The target is a bacterial protein annotated as a plasmid stabilization system, and the sequence shown may be only one domain of it. Proteins with this annotation are often the toxin half of a toxin-antitoxin pair.

Target sequence: MKTIFKKSFAGDLKKRKNDSDFTQRVKEVIQEVEKAENILDITDLKKLTNENIYYRIRTGNFRIGIKIVSVESETAVVFVRALHRKDIYRKFP

The binder sits against the target's N-terminal end. Its surface there is built from a short strand (Lys2 to Phe5), the loop residues Met1 and Lys6, and two helices, one contributing Lys7, Phe9, Ala10, Leu13 and Lys14, the other running from Thr23 to Lys35. Two features stand out. The site is rich in lysines, so it carries a lot of positive charge, with Glu34 as an acidic exception. Between the lysines lies a greasy patch formed by Phe5, Phe9, Ala10, Leu13 and Ile30.

The binder is a minibinder of 80 residues that folds into three helices behind an acidic N-terminal loop.

Starting design: EEEEEFDDNDEGFQKVNRGMSEAIREIVNKKKSSKELEKILKKLLKELKKAVKKSEHPDELLEFMETIVPLILEMLKNNQ

In silico complex, binder last:
């Protein structure tokens, strides 16, 4: 699926630049999303809203907040946040 | 409420995002030779430099790229 990165997501990555486990896990999630043909193929996905546009992906103690959009009739995954599990529900969506 | 994320309306940010997304797709989804991957990376970097020069927010755009591009480079290394 097409990937889009928000400035907020990059800011979250910059804050944990020295955390190699976090960085490796985020990279693996991006690769999984890029390879996936369907949102339902993503491991440890959870819907956060009834509108089916905001999700989080679980990876270890971290949560990747994503938004699903359509761009030129193609499904795109917008990476919005990358946070510790304790922070995701307060700060995302 | 008024503070829309500027990256949604910034043409330079949108072009950078598209260039990075295409590079990731090429690296992740299909095996390519080392020469083909180098060509993709060189094209990406050329497009990113152009976007920064034309941007109304060059410092913020550069910071964004410096965060994401290292991940792309690591993906490229693992694809060899």
């Amino acid at each position: 699926m097409k990937t889009i990165f928000k400035k907020s997501f990059a800011g979250d990555l910059k804050k944990r630049k020295n955390d190699s486990d976090f960085t490796q896990r985020v990279k693996e999630v991006i690769q999984e999303v890029e390879k996936a043909e369907n949102i339902l193929d993503i491991t440890d996905l959870k819907k956060l809203t009834n509108e089916n546009i905001y999700y989080r992906i679980r990876t270890g103690n971290f949560r990747i907040g994503i938004k699903i959009v359509s761009v030129e009739s193609e499904t795109a995954v917008v990476f919005v946040r990358a946070l510790h599990r304790k922070d995701i529900y307060r700060k995302f969506p | 409420e008024e503070e829309e994320e500027f990256d949604d309306n910034d043409e330079g940010f949108q072009k950078v995002n598209r260039g990075m997304s295409e590079a990731i797709r090429e690296i992740v989804n299909k095996k390519k030779s080392s020469k083909e991957l180098e060509k993709i990376l060189k094209k990406l970097l050329k497009e990113l430099k152009k976007a920064v020069k034309k941007s109304e927010h060059p410092d913020e755009l550069l910071e964004f790229m410096e965060t994401i591009v290292p991940l792309i480079l690591e993906m490229l290394k693992n694809n060899q």

In the starting model, the binder's loop acids glutamate 5 and aspartate 8 formed salt bridges with the target's Lys6. Asparagine 17 and serine 21, on helix 1, hydrogen-bonded along the target's edge strand, while phenylalanine 64 and isoleucine 68, on helix 3, covered the greasy patch. Every structure and every outcome described here was computed by a structure prediction model, and none has been tested in the laboratory. Each variant is compared with the baseline, meaning the best design up to that point.

The first variant carried three mutations: glutamate 2 to aspartate, serine 21 to histidine and glutamate 60 to aspartate. Glutamate 2, in the loop, had no steady contact with the target. Serine 21 hydrogen-bonded to both the backbone and the side chain of Thr3, and glutamate 60, on helix 3, made a salt bridge with Lys7. The variant was a better predicted binder and became the new baseline. Histidine 21 kept the hydrogen bond to the Thr3 backbone, lay against Lys2 and added a hydrogen bond to Glu34. Aspartate 60 lost its salt bridge, and arginine 25 lost those it had made with the target's Glu34 and Glu74. The larger, still polar histidine probably helped by reaching more partners than serine could, though the three mutations were not separated.

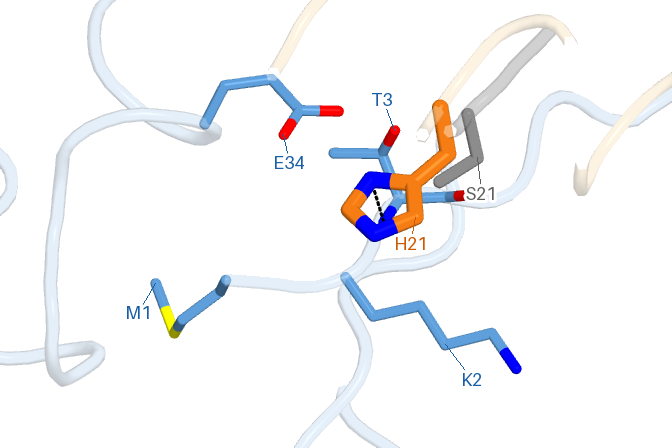
Serine 21 to histidine, with the old side chain in gray, the new one in orange, and the target's Met1, Lys2, Thr3 and Glu34 in blue. Here and below, any dashes link polar atoms that lie close in one sampled model; the text goes by what most predictions agree on, which may be fewer bonds.

The next variant combined aspartate 7 to serine, aspartate 8 to glutamate and leucine 71 to phenylalanine. In the baseline, aspartate 7 grazed Lys7, aspartate 8 hydrogen-bonded to the backbone of Lys7, and leucine 71, on helix 3, lightly touched Leu13, Thr23, Lys27 and Ile30. The combination was predicted to be strongly deleterious, and the baseline stayed in place. Phenylalanine 71 did gain firm contact with Leu13, Thr23, Val26, Lys27 and Ile30. Elsewhere, glutamate 8 lost the backbone hydrogen bond and rested on Lys6, while glutamate 4 lost a salt bridge with Lys67. Weaker polar contact between the loop and the lysines may have contributed, but the drop cannot be assigned to one mutation.

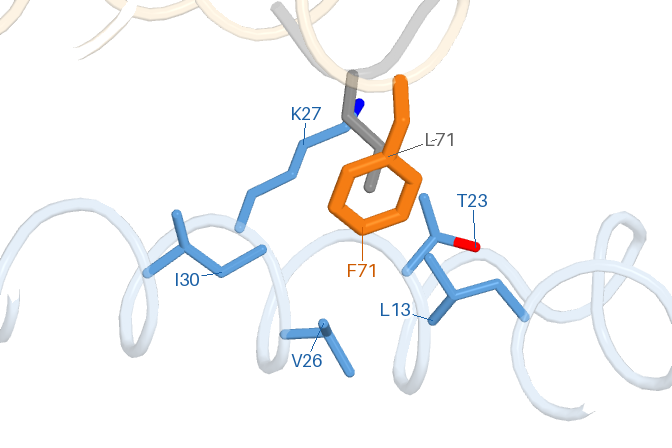
Leucine 71 to phenylalanine, beside the target's Leu13, Thr23, Val26, Lys27 and Ile30.

Next came glutamate 5 to tyrosine, isoleucine 68 to valine and leucine 71 to proline. Glutamate 5 sat lightly on Lys6, isoleucine 68 covered Phe5, Phe9 and Ala10, and leucine 71 had the same light contacts as before. The modelled interface deteriorated badly, and the baseline was kept. The whole binder shifted on the target. Tyrosine 5 settled on Lys7, valine 68 lost Phe9 but reached Lys7, and proline 71 met only Lys14. Asparagine 17 lost its hydrogen bond to the Phe5 backbone. Proline fits poorly inside a helix, so it is a plausible cause of the shift, though the other two mutations may have added to it.

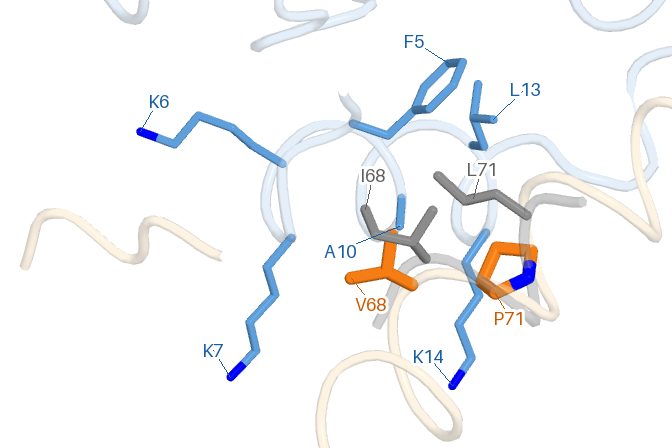
Isoleucine 68 to valine and leucine 71 to proline, with the old binder laid onto the new pose, near the target's Phe5, Lys6, Lys7, Ala10, Leu13 and Lys14.

Two of these mutations were then tried as a pair: aspartate 8 to glutamate with leucine 71 to phenylalanine. Aspartate 8 still held the Lys7 backbone in the baseline, and leucine 71 still touched its neighbors only lightly. This variant, too, was a far poorer predicted binder, so the baseline did not change. On paper its contacts looked richer. Glutamate 8 made salt bridges with Lys6 and Lys67, aspartate 7 bridged Lys6 and hydrogen-bonded to the Lys7 backbone, and phenylalanine 71 packed against Leu13, Thr23, Val26 and Lys27. The contacts therefore do not explain the result. It does show that the pair can do poorly without the serine at position 7.

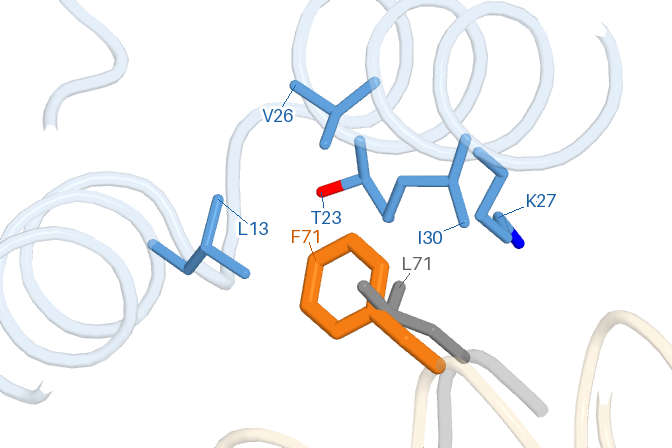
Leucine 71 to phenylalanine, in the variant that also carried glutamate 8, with the target's Leu13, Thr23, Val26, Lys27 and Ile30.

The following variant paired glutamate 4 to arginine with histidine 21 to phenylalanine. Glutamate 4 made a salt bridge with Lys67, and histidine 21 lay on Lys2 while hydrogen-bonding to the Thr3 backbone and to Glu34. The pair was predicted to be strongly deleterious and was not carried forward. Arginine 4 only brushed Tyr54. Phenylalanine 21 covered Met1, Lys2 and Thr3 but lost both hydrogen bonds. The likely reason is lost polar pairing, since arginine has the wrong charge for a lysine partner and phenylalanine's side chain cannot replace histidine's hydrogen bonds.

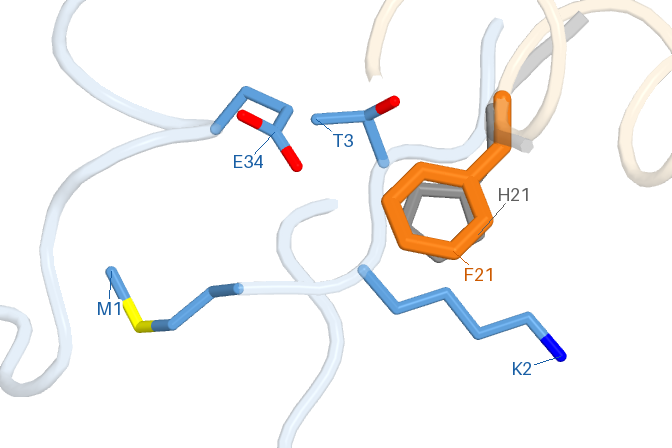
Histidine 21 to phenylalanine, next to the target's Met1, Lys2, Thr3 and Glu34.

Attention then moved to the start of helix 1, with phenylalanine 13 to leucine and asparagine 17 to glycine. Phenylalanine 13 rested on Lys7. Asparagine 17 packed against Ile4 and Phe5 and hydrogen-bonded to the Phe5 backbone. The prediction worsened greatly, and the baseline remained. The model could no longer place the binder with any certainty, so there were no new contacts to interpret. Glycine has no side chain with which to replace asparagine's hydrogen bond, which may be part of the reason, but the effect of leucine 13 was not isolated.

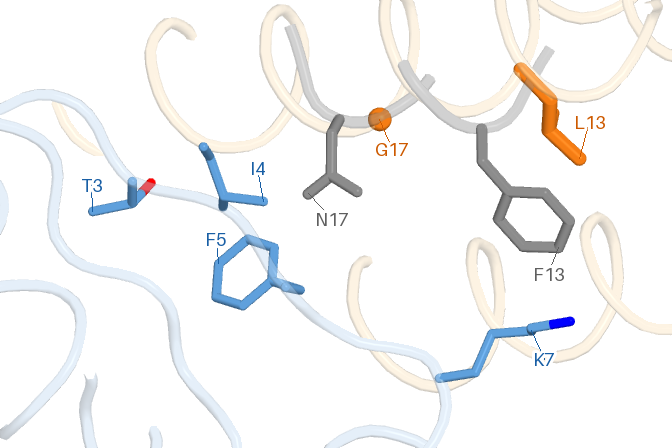
Phenylalanine 13 to leucine and asparagine 17 to glycine, with the variant laid onto the earlier design's pose, near the target's Thr3, Ile4, Phe5 and Lys7.

Phenylalanine 13 to leucine appeared again, this time with phenylalanine 64 to histidine. Phenylalanine 13 had the same contact with Lys7, and phenylalanine 64 covered Phe5, Lys7 and Ala10 from helix 3. The variant was a far poorer predicted binder, leaving the baseline as it was. Once more the model gave no dependable placement. Histidine is more polar than phenylalanine and so probably suits the greasy surface around Phe5 and Ala10 less well. Because leucine 13 was present in both of these failed placements, its share remains open.

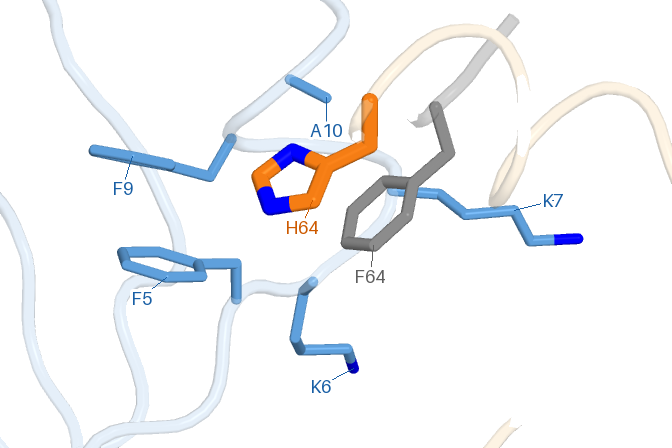
Phenylalanine 64 to histidine, with the variant laid onto the earlier design's pose, near the target's Phe5, Lys6, Lys7, Phe9 and Ala10.

Three milder substitutions followed: arginine 25 to asparagine, glutamate 63 to aspartate and methionine 75 to leucine. Arginine 25 lightly touched Glu34, glutamate 63 made a salt bridge with Lys14, and methionine 75 covered Lys27, Ile30 and Gln31. The modelled interface deteriorated sharply, and the variant was dropped. Yet asparagine 25 hydrogen-bonded to Glu34, aspartate 63 kept its salt bridge, and leucine 75 lost only its contact with Ile30. So small a change in contacts does not account for so large a drop.

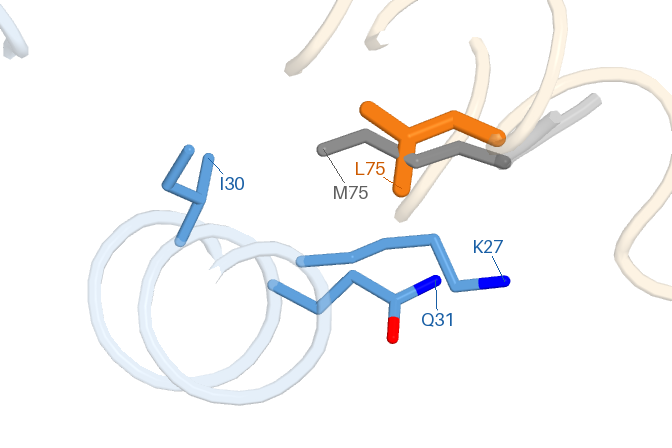
Methionine 75 to leucine, with the target's Lys27, Ile30 and Gln31.

Near the end of helix 3, the next variant joined glutamate 74 to aspartate and asparagine 78 to aspartate. The binder's glutamate 74 made a salt bridge with Lys27, while asparagine 78 only grazed Gln24 and Lys27. The pair was predicted to be beneficial and became the new baseline. Aspartate 78 took over the salt bridge with Lys27, and aspartate 74 stayed packed against the same lysine. Aspartate 60 also came to rest on Lys7, although glutamate 4 lost its salt bridge with Lys67. A second negative charge near Lys27 is the simplest explanation for the gain.

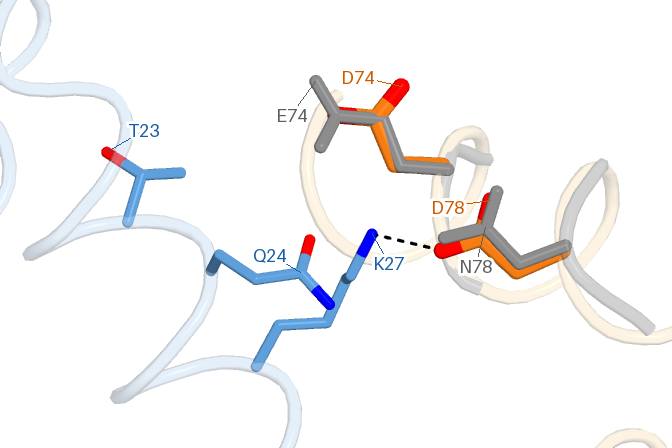
Glutamate 74 to aspartate and asparagine 78 to aspartate, around the target's Thr23, Gln24 and Lys27.

The next variant changed aspartate 7 to tryptophan and phenylalanine 64 to asparagine. Aspartate 7 packed on Lys7 and hydrogen-bonded to its backbone, and phenylalanine 64 still covered Phe5, Lys7 and Ala10. This was a poorer predicted binder, and the baseline held. Tryptophan 7 spread over Lys6 and Lys7 without the hydrogen bond. Asparagine 64 gained a hydrogen bond to the Phe5 backbone but gave up its packing. A small polar side chain probably cannot replace an aromatic one on this patch, though the loss of aspartate 7 may also have counted.

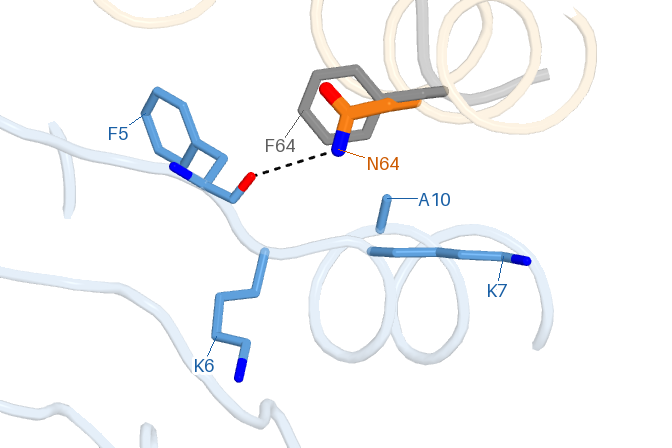
Phenylalanine 64 to asparagine, with the target's Phe5, Lys6, Lys7 and Ala10.

Then came glutamine 14 to valine, threonine 67 to isoleucine and leucine 71 to phenylalanine. Glutamine 14 had no steady contact, threonine 67 packed against Ala10, Leu13 and Lys14, and leucine 71 made its usual light contacts. The combination was predicted to be deleterious, so nothing was carried forward. Valine 14 still touched nothing, isoleucine 67 met the same three residues, and phenylalanine 71 packed on Leu13, Thr23, Val26 and Lys27. The contacts held or grew, so they offer no reason for the decline.

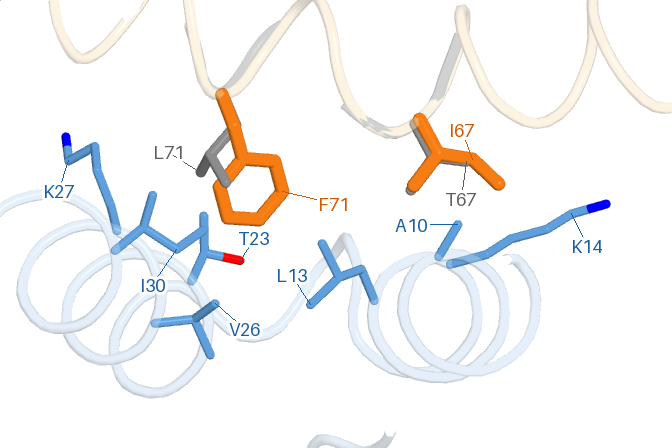
Threonine 67 to isoleucine and leucine 71 to phenylalanine, beside the target's Ala10, Leu13, Lys14, Thr23, Val26, Lys27 and Ile30.

The next pair was lysine 15 to isoleucine and isoleucine 68 to methionine. Lysine 15, on helix 1, had no steady contact with the target, while isoleucine 68 covered Phe5 and Ala10. The modelled interface improved, and this variant became the baseline. Isoleucine 15 still made no steady contact, but methionine 68 covered Phe9 as well as Phe5 and Ala10. Methionine's long, flexible, greasy side chain probably suits this patch, although isoleucine 15 was never tested apart from it.

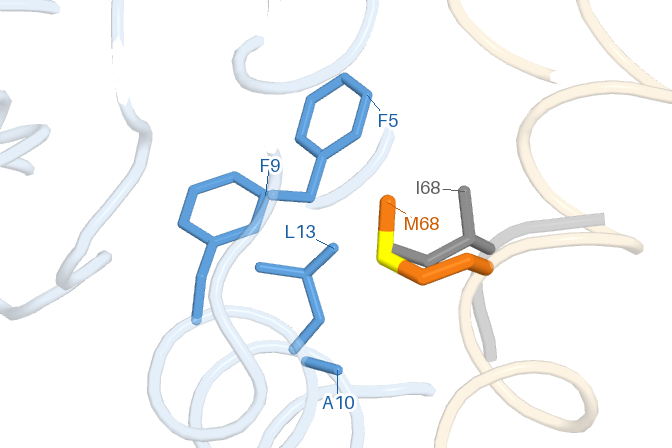
Isoleucine 68 to methionine, over the target's Phe5, Phe9, Ala10 and Leu13.

Leucine 71 to phenylalanine returned, now with lysine 30 to methionine. Lysine 30, in a loop, touched nothing steadily, and leucine 71 packed on Lys27. The variant was a poorer predicted binder, and the baseline was retained. Methionine 30 made no contact. Phenylalanine 71 again packed against Leu13, Thr23, Val26, Lys27 and Ile30, but aspartate 74 lost its contact with Lys27 and methionine 75 lost Gln31. The bulky ring may have gained its contacts at its neighbors' expense.

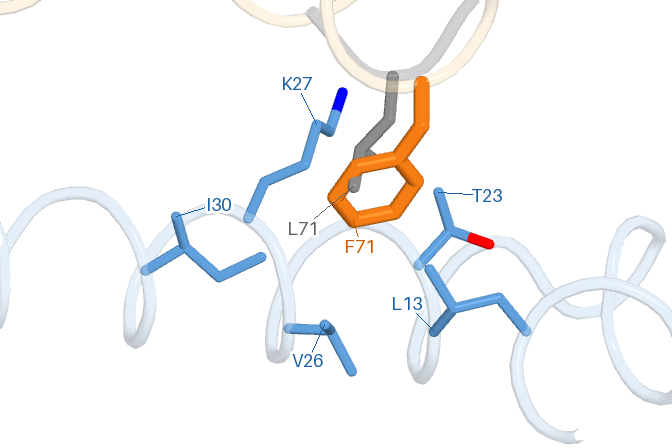
Leucine 71 to phenylalanine, in the variant that also carried methionine 30, with the target's Leu13, Thr23, Val26, Lys27 and Ile30.

The loop was revisited with glutamate 5 to phenylalanine and phenylalanine 6 to leucine, joined by asparagine 17 to alanine. Glutamate 5 made a salt bridge with Lys6, the binder's phenylalanine 6 packed on Lys7, and asparagine 17 touched Ile4 and hydrogen-bonded to the Phe5 backbone. Together the mutations were predicted to be deleterious, and the baseline stood. The new residues at positions 5 and 6 had no steady contact, and alanine 17 only skimmed Thr3. The variant had given up a charge, an aromatic ring and a hydrogen-bonding side chain, any of which could have mattered.

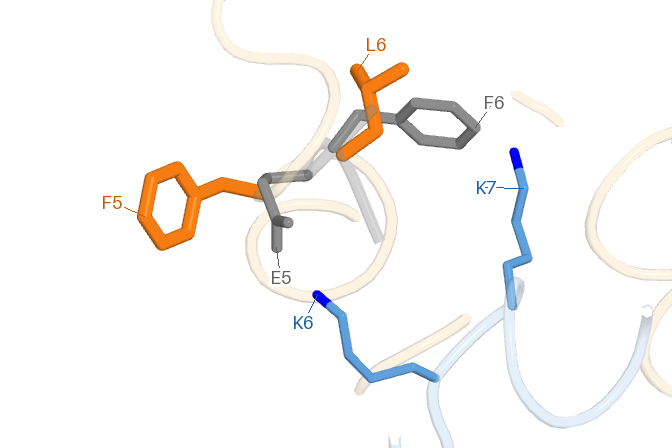
Glutamate 5 to phenylalanine and phenylalanine 6 to leucine, near the target's Lys6 and Lys7.

Aspartate 8 to glutamate and leucine 71 to phenylalanine were then combined with asparagine 79 to methionine. Aspartate 8 made a salt bridge with Lys6, leucine 71 packed on Lys27, and asparagine 79 had no steady contact. The result was predicted to be neutral, so the baseline was not replaced. Glutamate 8 bridged both Lys6 and Lys67, phenylalanine 71 made its familiar broad contacts, and methionine 79 reached Gln31, while glutamate 63 lost its salt bridge with Lys14. Gains and losses may simply have balanced.

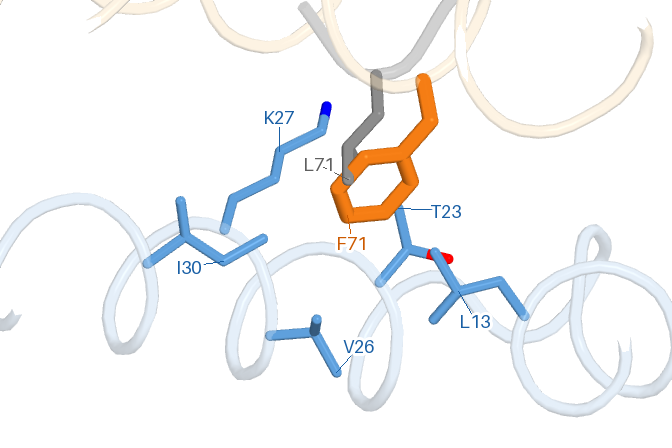
Leucine 71 to phenylalanine, in the variant that also carried glutamate 8 and methionine 79, with the target's Leu13, Thr23, Val26, Lys27 and Ile30.

Another variant joined lysine 32 to leucine with threonine 67 to isoleucine. Lysine 32 lay in a loop away from the target, and threonine 67 packed against Ala10, Leu13 and Lys14. The prediction barely moved, and the baseline was kept. Leucine 32 still touched nothing, and isoleucine 67 met the same three residues. Arginine 25 gained contact with Glu34, while glutamate 63 lost its salt bridge with Lys14. Either side chain at position 67 seems able to cover this spot.

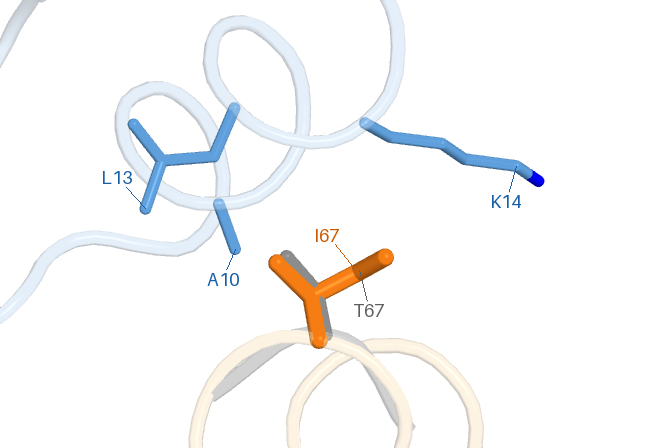
Threonine 67 to isoleucine, in the variant that also carried leucine 32, with the target's Ala10, Leu13 and Lys14.

Threonine 67 to isoleucine was also paired with leucine 62 to tyrosine. Leucine 62 had no steady contact, and threonine 67 sat where it had before. Again the pair was predicted to be neutral, and the baseline did not change. Tyrosine 62 stayed clear of the target and isoleucine 67 repeated threonine's contacts, which fits the lack of any effect.

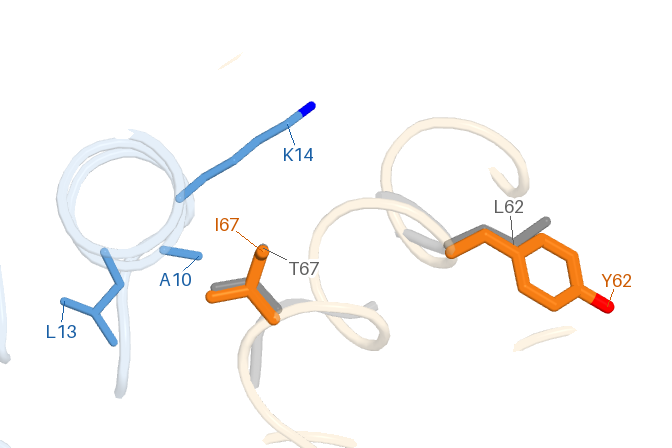
Leucine 62 to tyrosine and threonine 67 to isoleucine, with the target's Ala10, Leu13 and Lys14.

The best design overall was therefore the variant that introduced isoleucine 15 and methionine 68, built on the earlier gains at positions 2, 21, 60, 74 and 78. It was a far better predicted binder than the starting design, and the model placed it with confidence.

Final design: EDEEEFDDNDEGFQIVNRGMHEAIREIVNKKKSSKELEKILKKLLKELKKAVKKSEHPDDLLEFMETMVPLILDMLKDNQ

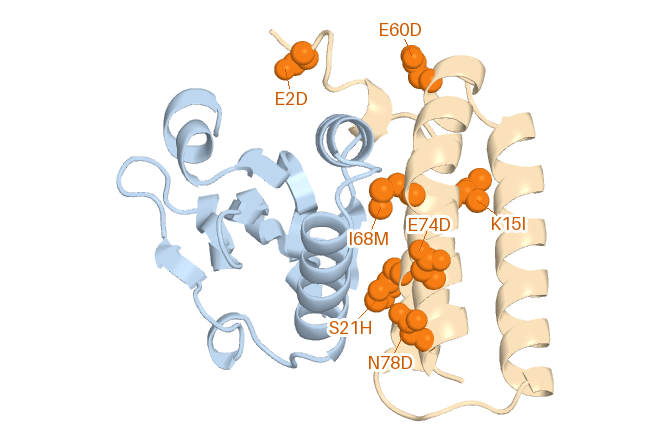
The whole final complex, with the target in pale blue, the binder in pale orange, and the side chains that differ from the starting design as orange spheres.

What this target wants from a binder, as far as the predictions show, is negative charge around its lysines and greasy side chains over the patch between them. In the loop, they favor keeping acids at positions 5, 7 and 8, close to Lys6 and Lys7. Uncharged replacements at 5 and 7 appeared only in poorer variants, always with other mutations, and glutamate at 8 brought no gain. On helix 3, acids at 63, 74 and 78 suit Lys14 and Lys27.

On helix 1, the predictions favor a side chain at position 17 that can hydrogen-bond to the Phe5 backbone, as asparagine does, and a polar one at 21, where histidine reached both the strand and Glu34. On helix 3, they favor an aromatic residue at 64 and a long, flexible, greasy one at 68, both covering Phe5 and Ala10. Position 67 tolerated threonine or isoleucine. Phenylalanine 13 and methionine 75 are best left alone until they are tested singly.

Things to avoid are positive charge facing the lysines, small or polar replacements at 64, and proline within helix 3. Phenylalanine 71 carries a broader lesson: it gained contacts every time it was tried, yet no variant containing it beat its baseline. More contact alone did not make a better predicted binder. Since most mutations were tested in groups, these preferences are best read as hypotheses to be tested one position at a time.